Working Through a Binder for UPF0235 Protein HXY34_02390

The target is UPF0235 protein HXY34_02390 from a Thorarchaeota archaeon, and the binder is a small helical protein. All structures and outcomes here are computed, not measured: a model predicts each complex, and each effect comes from comparing how favorable the predicted interfaces look.

Target sequence: MTPKAVEDREKGCVINVVVRPGSKARTLIAEVNDEAIHINLQAQAKDGKANAELVKRLAKTLGVQSSRITILTGHKSRDKTLFISGVASAEALSALRSAVNV

Starting binder, the first baseline: HHHLSKEKKRLLKKIEKMMNTIHIMLDIIDELMEEVEEEEEEAEGEEEKEELRRKKRILKFIRKFLIDMMIYLIHAKIELESQ

Folding the sequences together gives this model.
């Protein structure tokens, strides 16, 4: 059973994230629950760099180039929906769960 | 290949414009969903709550449709850039 946080779509998957900007935590993935992936970012919400940090670090966690990650909604919100091209939901979920507090 | 590159650039710009428009529409849908959720919590009657749930289902359907359009445009952009 696949949680709502990660869903298969045409040639990729969609993930729902909740971003925690200005975090002192060094681990990217704080929690994976049924509704969303909770993510720690060092950049402040007002810096404009938080989205760039999100894409860059998430790409590394998923083992893909940053160009395969697109923010679909929530560019100025902590609640975001992202599309990951070329990665199935099961692969993404596995990688995200393995990266929790690592 | 100058002619093809120029036409490709024009098409990519149009695709980017379409994606920006859909992005704005998605922001509006998310705002409307928040408003409906707040109204649902404040509703006092079952009839009013049921109507708000119907509105939320319609908004969720539209949101899914717009996200699918974005994904289609992302793939069209990738395909065009690979030429």

Problem (trial 1): Two substitutions are made in the binder's helix 2: methionine in place of Lys64, and tyrosine in place of Asp68. Lys64 only grazes the target's Arg9, while Asp68 forms a salt bridge with that same arginine. Compared with the baseline, is this version predicted to bind the target better?

Solution: No, predicted binding declines, and the baseline stays as it is. Neither Met64 nor Tyr68 keeps a steady contact with the target. A likely reason is that tyrosine has no negative charge to pair with the target's Arg9, though the two substitutions are not separated here.

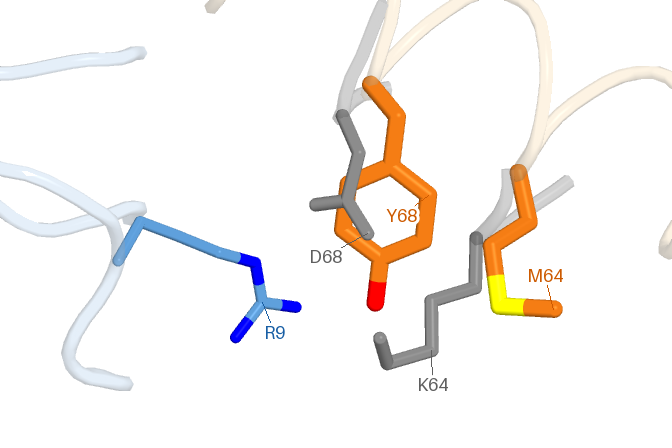
Methionine in place of Lys64 and tyrosine in place of Asp68, with the target's Arg9 drawn; old side chains are gray, new ones orange and target residues blue. Here and below, any dashes link polar atoms that lie close in one sampled model; only those that persist from model to model count as bonds in the text.

Problem (trial 2): Glutamate goes in place of Asp27 in helix 1, and asparagine in place of His75 in helix 2. Asp27 lightly brushes the target's Gly74. His75 hydrogen-bonds to the backbone of the target's Glu10 and packs against Lys11 and Phe83. Is this variant a predicted improvement over the baseline?

Solution: Yes, a predicted improvement, and both substitutions carry forward into a new baseline. Asn75 keeps the hydrogen bond to Glu10's backbone and the packing on Lys11, but gives up Phe83. Glu27 has no steady contact yet. These contacts do not explain the gain; they suggest only that a smaller polar side chain can still do the main job at position 75.

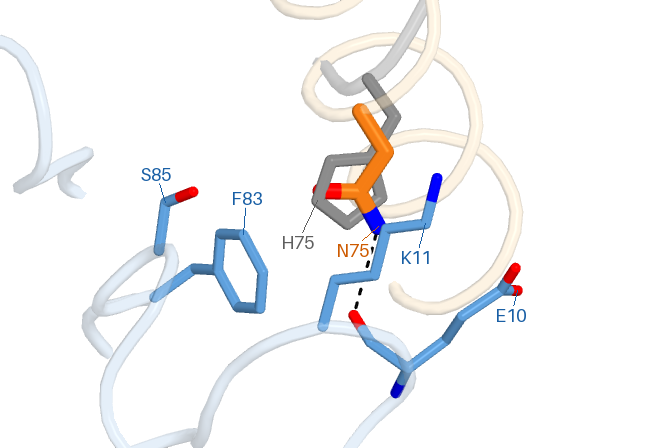
Asparagine in place of His75, with the target's Glu10, Lys11, Phe83 and Ser85 drawn.

Problem (trial 3): Both substitutions sit in helix 1: isoleucine in place of Leu26, and glutamate in place of Asp30. Leu26 packs on the target's Thr73, and Asp30 makes only slight contact with Thr73 and Gly74. Does the variant gain or lose predicted affinity for the target?

Solution: Neither; predicted affinity is about unchanged, so the baseline is kept. Ile26 still packs on Thr73. Glu30 now packs there too and hydrogen-bonds to the backbone of Gly74, but the binder's Arg63 loses a hydrogen bond to Thr73. The gain and the loss may roughly cancel.

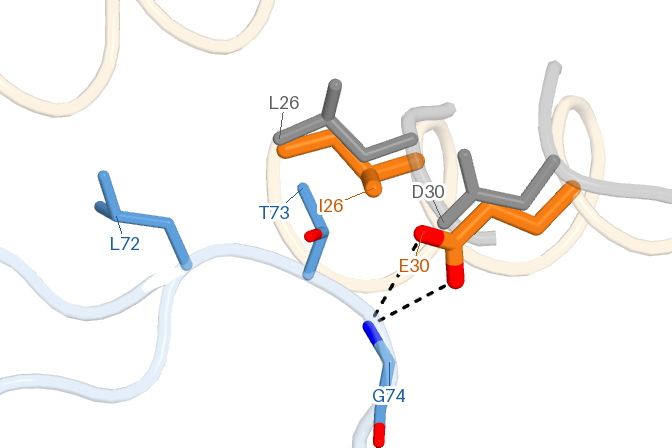
Isoleucine in place of Leu26 and glutamate in place of Asp30, with the target's Leu72, Thr73 and Gly74 drawn.

Problem (trial 4): Histidine is placed in place of Asp30 in helix 1, and tyrosine in place of Lys60 in helix 2. Asp30 again offers only slight contact with the target's Thr73 and Gly74, and Lys60 has no steady contact. Is the predicted binding better than the baseline's?

Solution: Yes, predicted binding improves, and this version becomes the baseline. His30 hydrogen-bonds to the target's Ser77 and packs on it, while Tyr60 packs on Met1. Nearby, the binder's Glu27 now hydrogen-bonds to the backbone of Gly74 and His75 and to the His75 side chain. Some contacts with Thr73, from Leu26, Arg63 and Ile67, are lost. The new polar contacts plausibly outweigh them, but the share owed to each substitution is unknown.

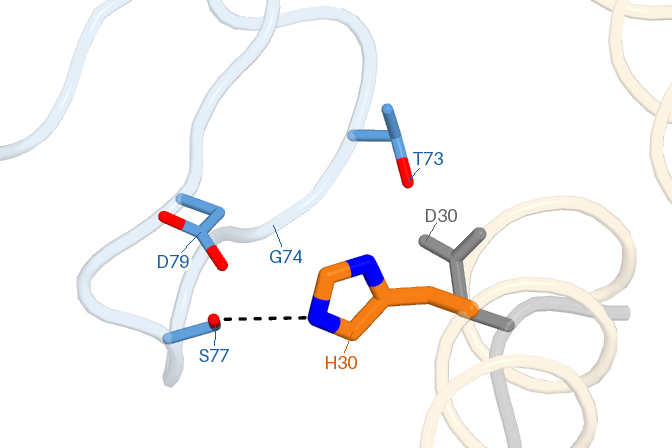
Histidine in place of Asp30, with the target's Thr73, Gly74, Ser77 and Asp79 drawn.

Problem (trial 5): Asparagine goes in place of His23 in helix 1, and threonine in place of Ile67 in helix 2. His23 packs on the target's His75, and Ile67 packs on Leu72. Is this variant predicted to be an improvement over the baseline?

Solution: No, it is a predicted step backward, and the baseline stands. Asn23 has only faint contact with the target's Leu72 and His75. Thr67 still packs on Leu72, but Glu27 loses its hydrogen bonds to Gly74 and His75. Asparagine's lack of an aromatic ring may weaken the packing near His75, though the two substitutions cannot be told apart.

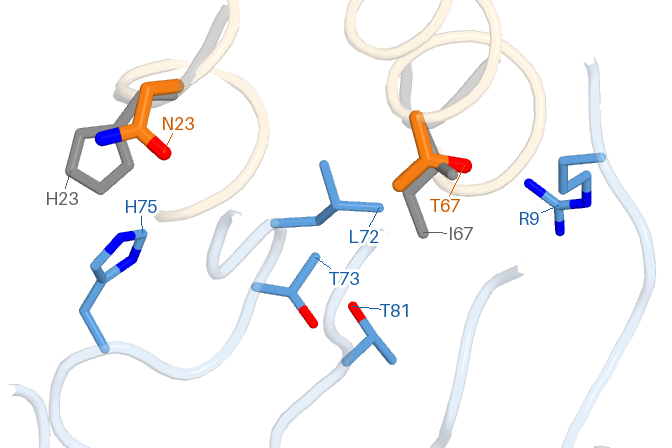
Asparagine in place of His23 and threonine in place of Ile67, with the target's Arg9, Leu72, Thr73, His75 and Thr81 drawn.

Problem (trial 6): Helix 2 receives glutamine in place of Tyr60 and proline in place of Glu79. Tyr60 packs on the target's Met1, and Glu79 has a passing contact with Lys11. Does this version gain or lose predicted affinity?

Solution: It loses predicted affinity, so neither substitution is kept. Gln60 and Pro79 both end without a steady contact. One plausible factor is that glutamine lacks tyrosine's broad aromatic face, which had rested on the target's Met1. The proline may contribute as well, and this trial cannot divide the blame.

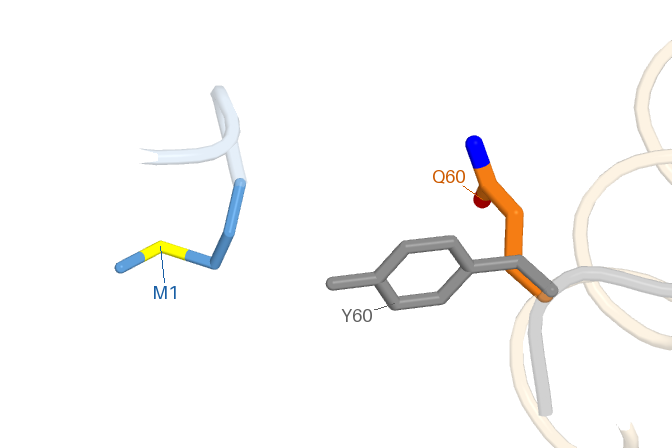
Glutamine in place of Tyr60, with the target's Met1 drawn.

Problem (trial 7): Leucine is placed in place of Glu27 in helix 1, and phenylalanine in place of Ile71 in helix 2. Glu27 hydrogen-bonds to the backbone of the target's Gly74 and His75 and to the His75 side chain. Ile71 packs on Arg9, Leu72 and Phe83. Compared with the baseline, is binding predicted to improve?

Solution: No, predicted binding declines sharply, and the baseline is unchanged. The model cannot settle where either new side chain sits, so no new contacts can be described with confidence. Leucine's nonpolar side chain cannot replace glutamate's hydrogen bonds, which may be part of the loss; the larger phenylalanine could be another part.

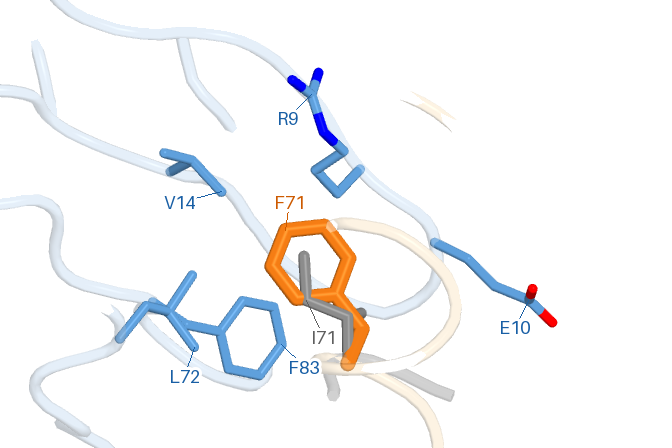
Phenylalanine in place of Ile71, with the target's Arg9, Glu10, Val14, Leu72 and Phe83 drawn.

Problem (trial 8): Threonine goes in place of His23 in helix 1, and proline in place of Ile67 in helix 2. As before, His23 packs on the target's His75 and Ile67 on Leu72. Is the variant predicted to be better than the baseline?

Solution: No, it is a large predicted step backward, and the baseline holds. Thr23 has little contact with His75. Pro67 still packs on Leu72 and even adds Thr73, yet Glu27 again loses its hydrogen bonds to Gly74 and His75. Local packing at position 67 therefore does not explain the drop. Proline fits poorly within a helix, so a disturbed helix 2 is a reasonable suspicion.

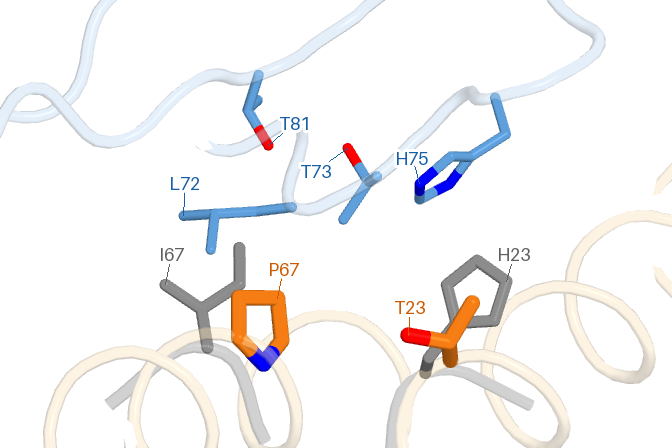
Threonine in place of His23 and proline in place of Ile67, with the target's Leu72, Thr73, His75 and Thr81 drawn.

Problem (trial 9): The substitutions are phenylalanine in place of Leu26 in helix 1 and asparagine in place of Tyr60 in helix 2. Leu26 makes a hydrogen bond through its own backbone to the target's Thr73, and Tyr60 packs on Met1. Does the variant gain or lose predicted affinity for the target?

Solution: It loses predicted affinity, and the baseline remains. Phe26 packs on Thr73, but the backbone hydrogen bond is gone, as are Glu27's bonds to Gly74 and His75. Asn60 has no steady contact. Phenylalanine's greater bulk may disturb this stretch of helix 1, although losing Tyr60 could matter too.

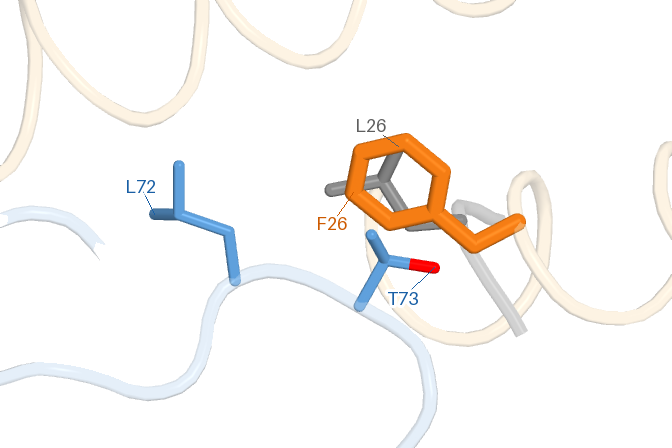
Phenylalanine in place of Leu26, with the target's Leu72 and Thr73 drawn.

Problem (trial 10): Aspartate goes in place of Glu27 in helix 1, and alanine in place of Met70 in helix 2. Glu27 holds its hydrogen bonds to the target's Gly74 and His75, and Met70 packs on Leu72. Is this version predicted to bind better than the baseline?

Solution: No, predicted binding declines, and both substitutions are dropped. Asp27 just grazes Thr73 and Gly74, and Ala70 just grazes Leu72. Leu26 gains some packing on Thr73, which evidently does not compensate. Both new side chains are shorter than the old ones, so lost reach is the likely theme, with no way to apportion it.

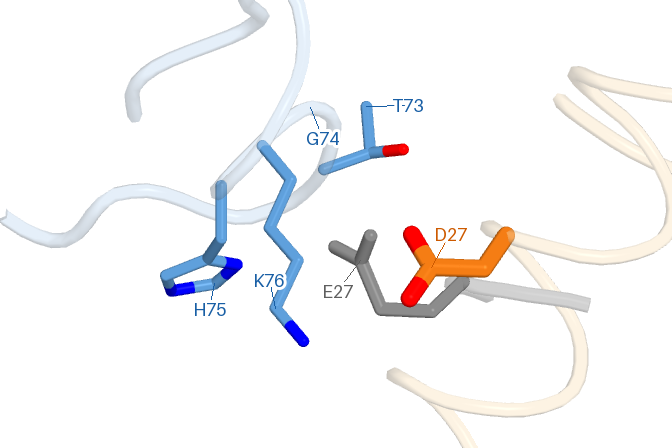
Aspartate in place of Glu27, with the target's Thr73, Gly74, His75 and Lys76 drawn.

Problem (trial 11): Lysine is placed in place of Met18 in helix 1, and arginine in place of Lys55 in helix 2. Neither old residue has a steady contact with the target. Is the variant a predicted improvement over the baseline?

Solution: Yes, a predicted improvement, and both substitutions join the baseline. Neither Lys18 nor Arg55 has a steady contact with the target either, so the contacts give no explanation for the gain. Lysine does add a positive charge at position 18, but whether that matters is left open.

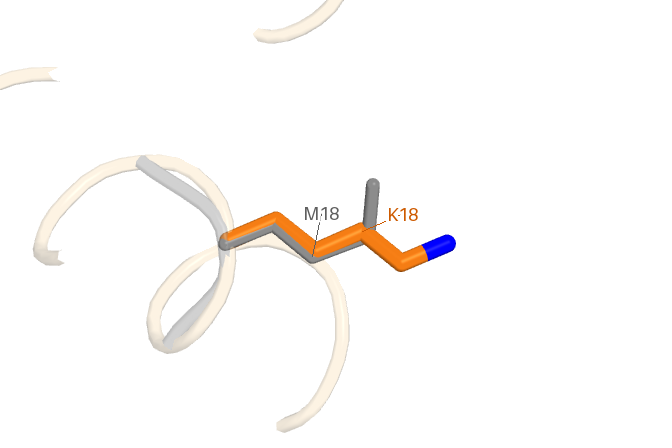
Lysine in place of Met18, with no target residue close enough to be drawn.

Problem (trial 12): Proline goes in place of Leu26 in helix 1, and leucine in place of Asn75 in helix 2. Leu26 packs on the target's Thr73 and bonds to it through its backbone. Asn75 hydrogen-bonds to the backbone of Glu10 and packs on Lys11. Does this variant gain or lose predicted affinity?

Solution: It loses a great deal of predicted affinity, and the baseline stays put. Pro26 still packs on Thr73 but without the backbone bond. Leu75 packs on Glu10, Lys11 and Phe83, yet its nonpolar side chain cannot hydrogen-bond to Glu10. That missing bond may contribute, as may the proline; His30 also loses its contacts with Gly74 and Ser77.

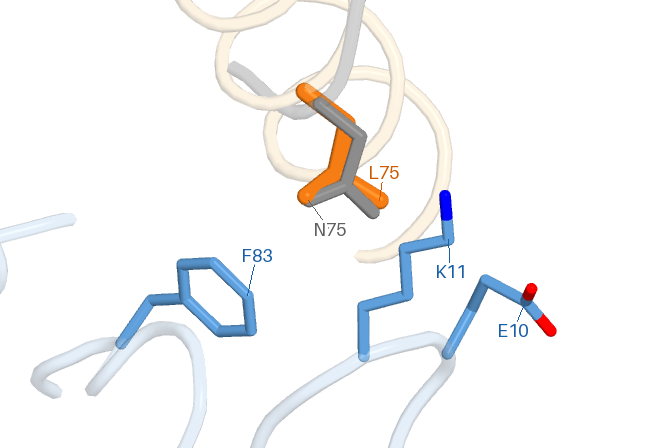
Leucine in place of Asn75, with the target's Glu10, Lys11 and Phe83 drawn.

Problem (trial 13): Helix 2 takes leucine in place of Arg63 and, once more, tyrosine in place of Asp68. Arg63 hydrogen-bonds to the target's Thr81, and Asp68 holds its salt bridge with Arg9. Is the predicted binding better than the baseline's?

Solution: No, predicted binding declines, and the baseline is retained. Leu63 makes only marginal contact with Thr73, and Tyr68 has no steady contact. Elsewhere, His30 shifts from Ser77 to Thr73, and Ile67 no longer packs on Leu72. Two charged side chains give way to uncharged ones, which probably costs the polar contacts with Thr81 and Arg9.

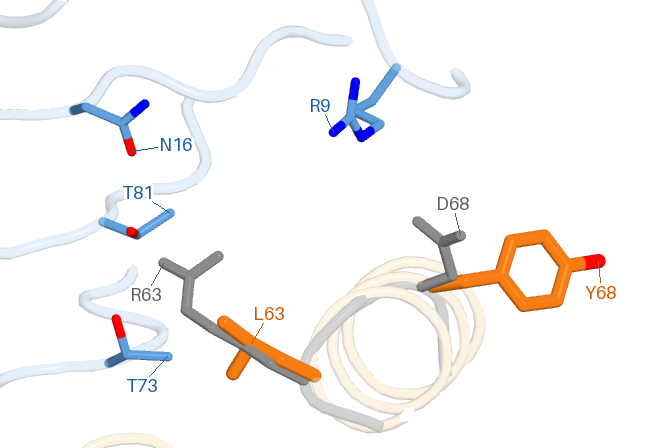
Leucine in place of Arg63 and tyrosine in place of Asp68, with the target's Arg9, Asn16, Thr73 and Thr81 drawn.

Problem (trial 14): Leucine is placed in place of His23 in helix 1, and glycine in place of Glu44 in the loop. His23 packs on the target's His75, while Glu44 has no steady contact. Is this variant predicted to improve on the baseline?

Solution: No, it is predicted to be about on par, so the baseline does not change. Leu23 packs on Leu72 instead of His75, and Gly44 remains away from the target. A nonpolar side chain meeting the nonpolar Leu72 may make up for the lost histidine contact.

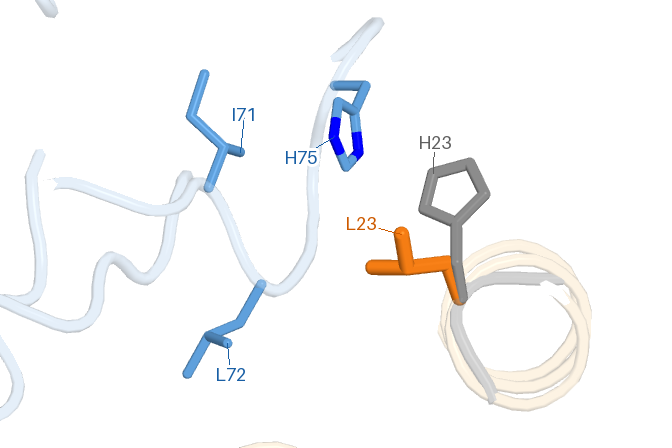
Leucine in place of His23, with the target's Ile71, Leu72 and His75 drawn.

Problem (trial 15): Tyrosine goes in place of Glu27 in helix 1, and glutamate in place of Asp68 in helix 2. Glu27 hydrogen-bonds to the target's Gly74 and His75 and packs on His75; Asp68 pairs with Arg9. Does the variant gain or lose predicted affinity for the target?

Solution: It loses predicted affinity by a wide margin, and the baseline survives. Glu68 keeps the salt bridge and also packs on Arg9. Tyr27, by contrast, barely reaches Lys76, and the hydrogen bonds from His30 and Glu34 to Ser77 disappear. With the charge pair intact, the loss of glutamate's negative charge at position 27 is the more plausible culprit, though not a proven one.

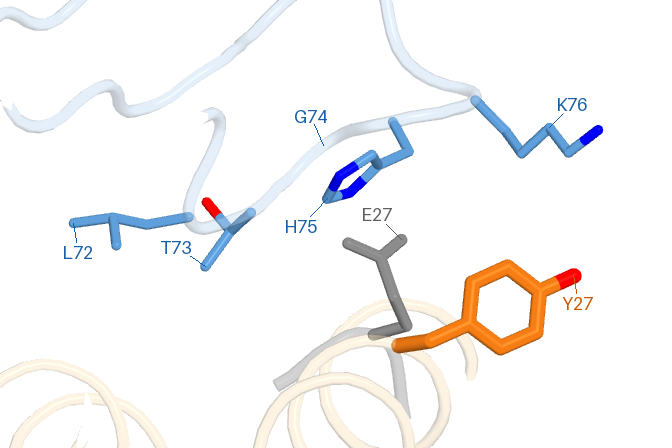
Tyrosine in place of Glu27, with the target's Leu72, Thr73, Gly74, His75 and Lys76 drawn.

Problem (trial 16): Helix 1 receives lysine in place of Glu16 and methionine in place of Glu34. Glu16 has no steady contact, and Glu34 hydrogen-bonds to the target's Ser77. Compared with the baseline, is binding predicted to improve?

Solution: No, predicted binding is about level, and the baseline is kept. Neither Lys16 nor Met34 has a steady contact. The nonpolar methionine gives up the bond to Ser77 at no visible cost, so that bond may be worth little, unless the change at position 16 hides its loss.

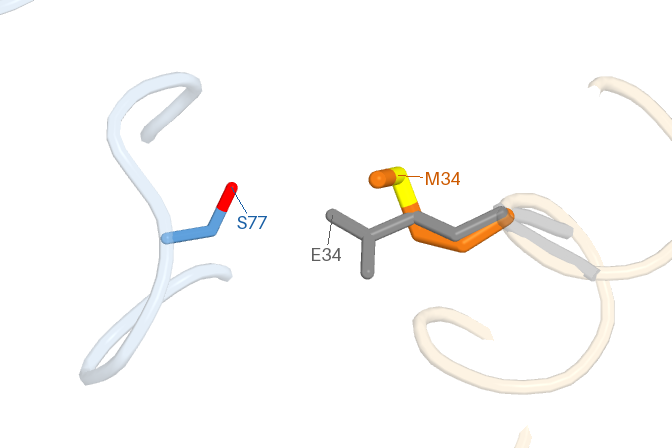
Methionine in place of Glu34, with the target's Ser77 drawn.

Problem (trial 17): Lysine is placed in place of Glu38 in helix 1, and valine in place of Ile71 in helix 2. Glu38 has no steady contact; Ile71 packs on the target's Arg9, Leu72 and Phe83. Is the variant a predicted improvement over the baseline?

Solution: No, it is predicted to be roughly equal, and the baseline is left alone. Val71 still packs on Arg9 and Phe83 but loses Leu72, while Arg63 gains a hydrogen bond to Asn16. Valine is slightly smaller but equally nonpolar, which probably lets it fill much of the same role.

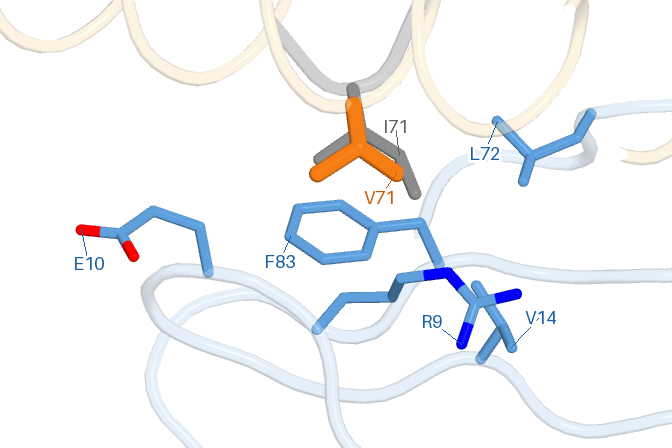
Valine in place of Ile71, with the target's Arg9, Glu10, Val14, Leu72 and Phe83 drawn.

Problem (trial 18): Phenylalanine goes in place of Leu26 in helix 1, and aspartate in place of Asn75 in helix 2. Leu26 packs on the target's Thr73 and bonds to it through its backbone; Asn75 hydrogen-bonds to the backbone of Glu10 and packs on Lys11. Does this version gain or lose predicted affinity?

Solution: It loses predicted affinity heavily, and the baseline is not replaced. The model places neither new side chain with confidence, so the replacement contacts are unknown. Aspartate brings a negative charge close to the target's Glu10, which may be unfavorable, but phenylalanine at position 26 could share the responsibility.

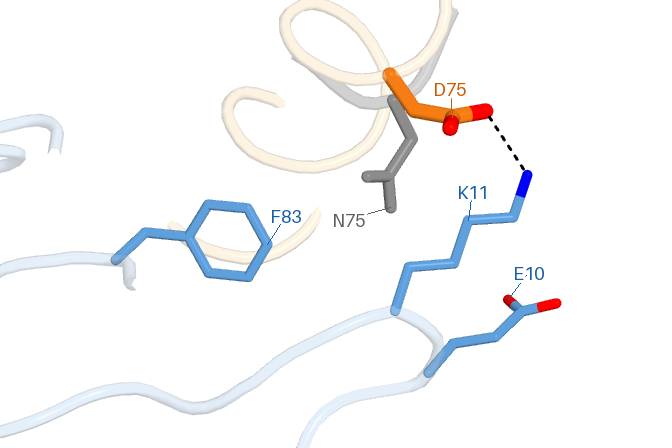
Aspartate in place of Asn75, with the target's Glu10, Lys11 and Phe83 drawn.

The best design is therefore the baseline set in trial 11. It differs from the start by Lys18, Glu27, His30, Arg55, Tyr60 and Asn75, and its predicted binding is far better than the starting binder's.

Best design: HHHLSKEKKRLLKKIEKKMNTIHIMLEIIHELMEEVEEEEEEAEGEEEKEELRRRKRILYFIRKFLIDMMIYLINAKIELESQ

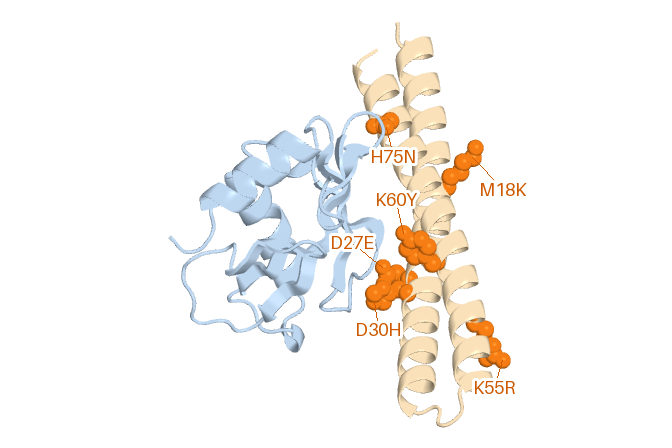
The whole final complex, with the target pale blue, the binder pale orange, and the side chains that differ from the start shown as orange spheres.

What does this target want from a binder? On helix 1, the predictions favor glutamate at position 27, where it can hydrogen-bond to the target's Gly74 and His75. Leucine, tyrosine and aspartate there all accompany losses, each alongside another substitution. Histidine at position 30 suits Ser77, and leucine at 26 suits Thr73; phenylalanine or proline at 26 appears only in losing pairs. Position 23 seems more tolerant, since leucine is on par with histidine, and the Ser77 bond from Glu34 looks dispensable.

On helix 2, the predictions favor an acidic residue at 68 to pair with the target's Arg9, and asparagine at 75 to reach the backbone of Glu10. Arginine at 63 supplies a polar contact with Thr81. Nonpolar side chains at 67, 70, 71 and 74 cover Leu72, Phe83 and their neighbors; valine is tolerated at 71, while 74 is never tested. Tyrosine at 60 is worth keeping, as both polar replacements come with losses.

What to avoid, then, is removing charge at 27 or 68, shortening 27, making 75 nonpolar or acidic, and putting proline into either helix. Most of this advice rests on paired substitutions, so it marks where to be careful rather than proving what each residue contributes. The gain that comes with Lys18 and Arg55 is a further reminder that visible contacts do not account for everything.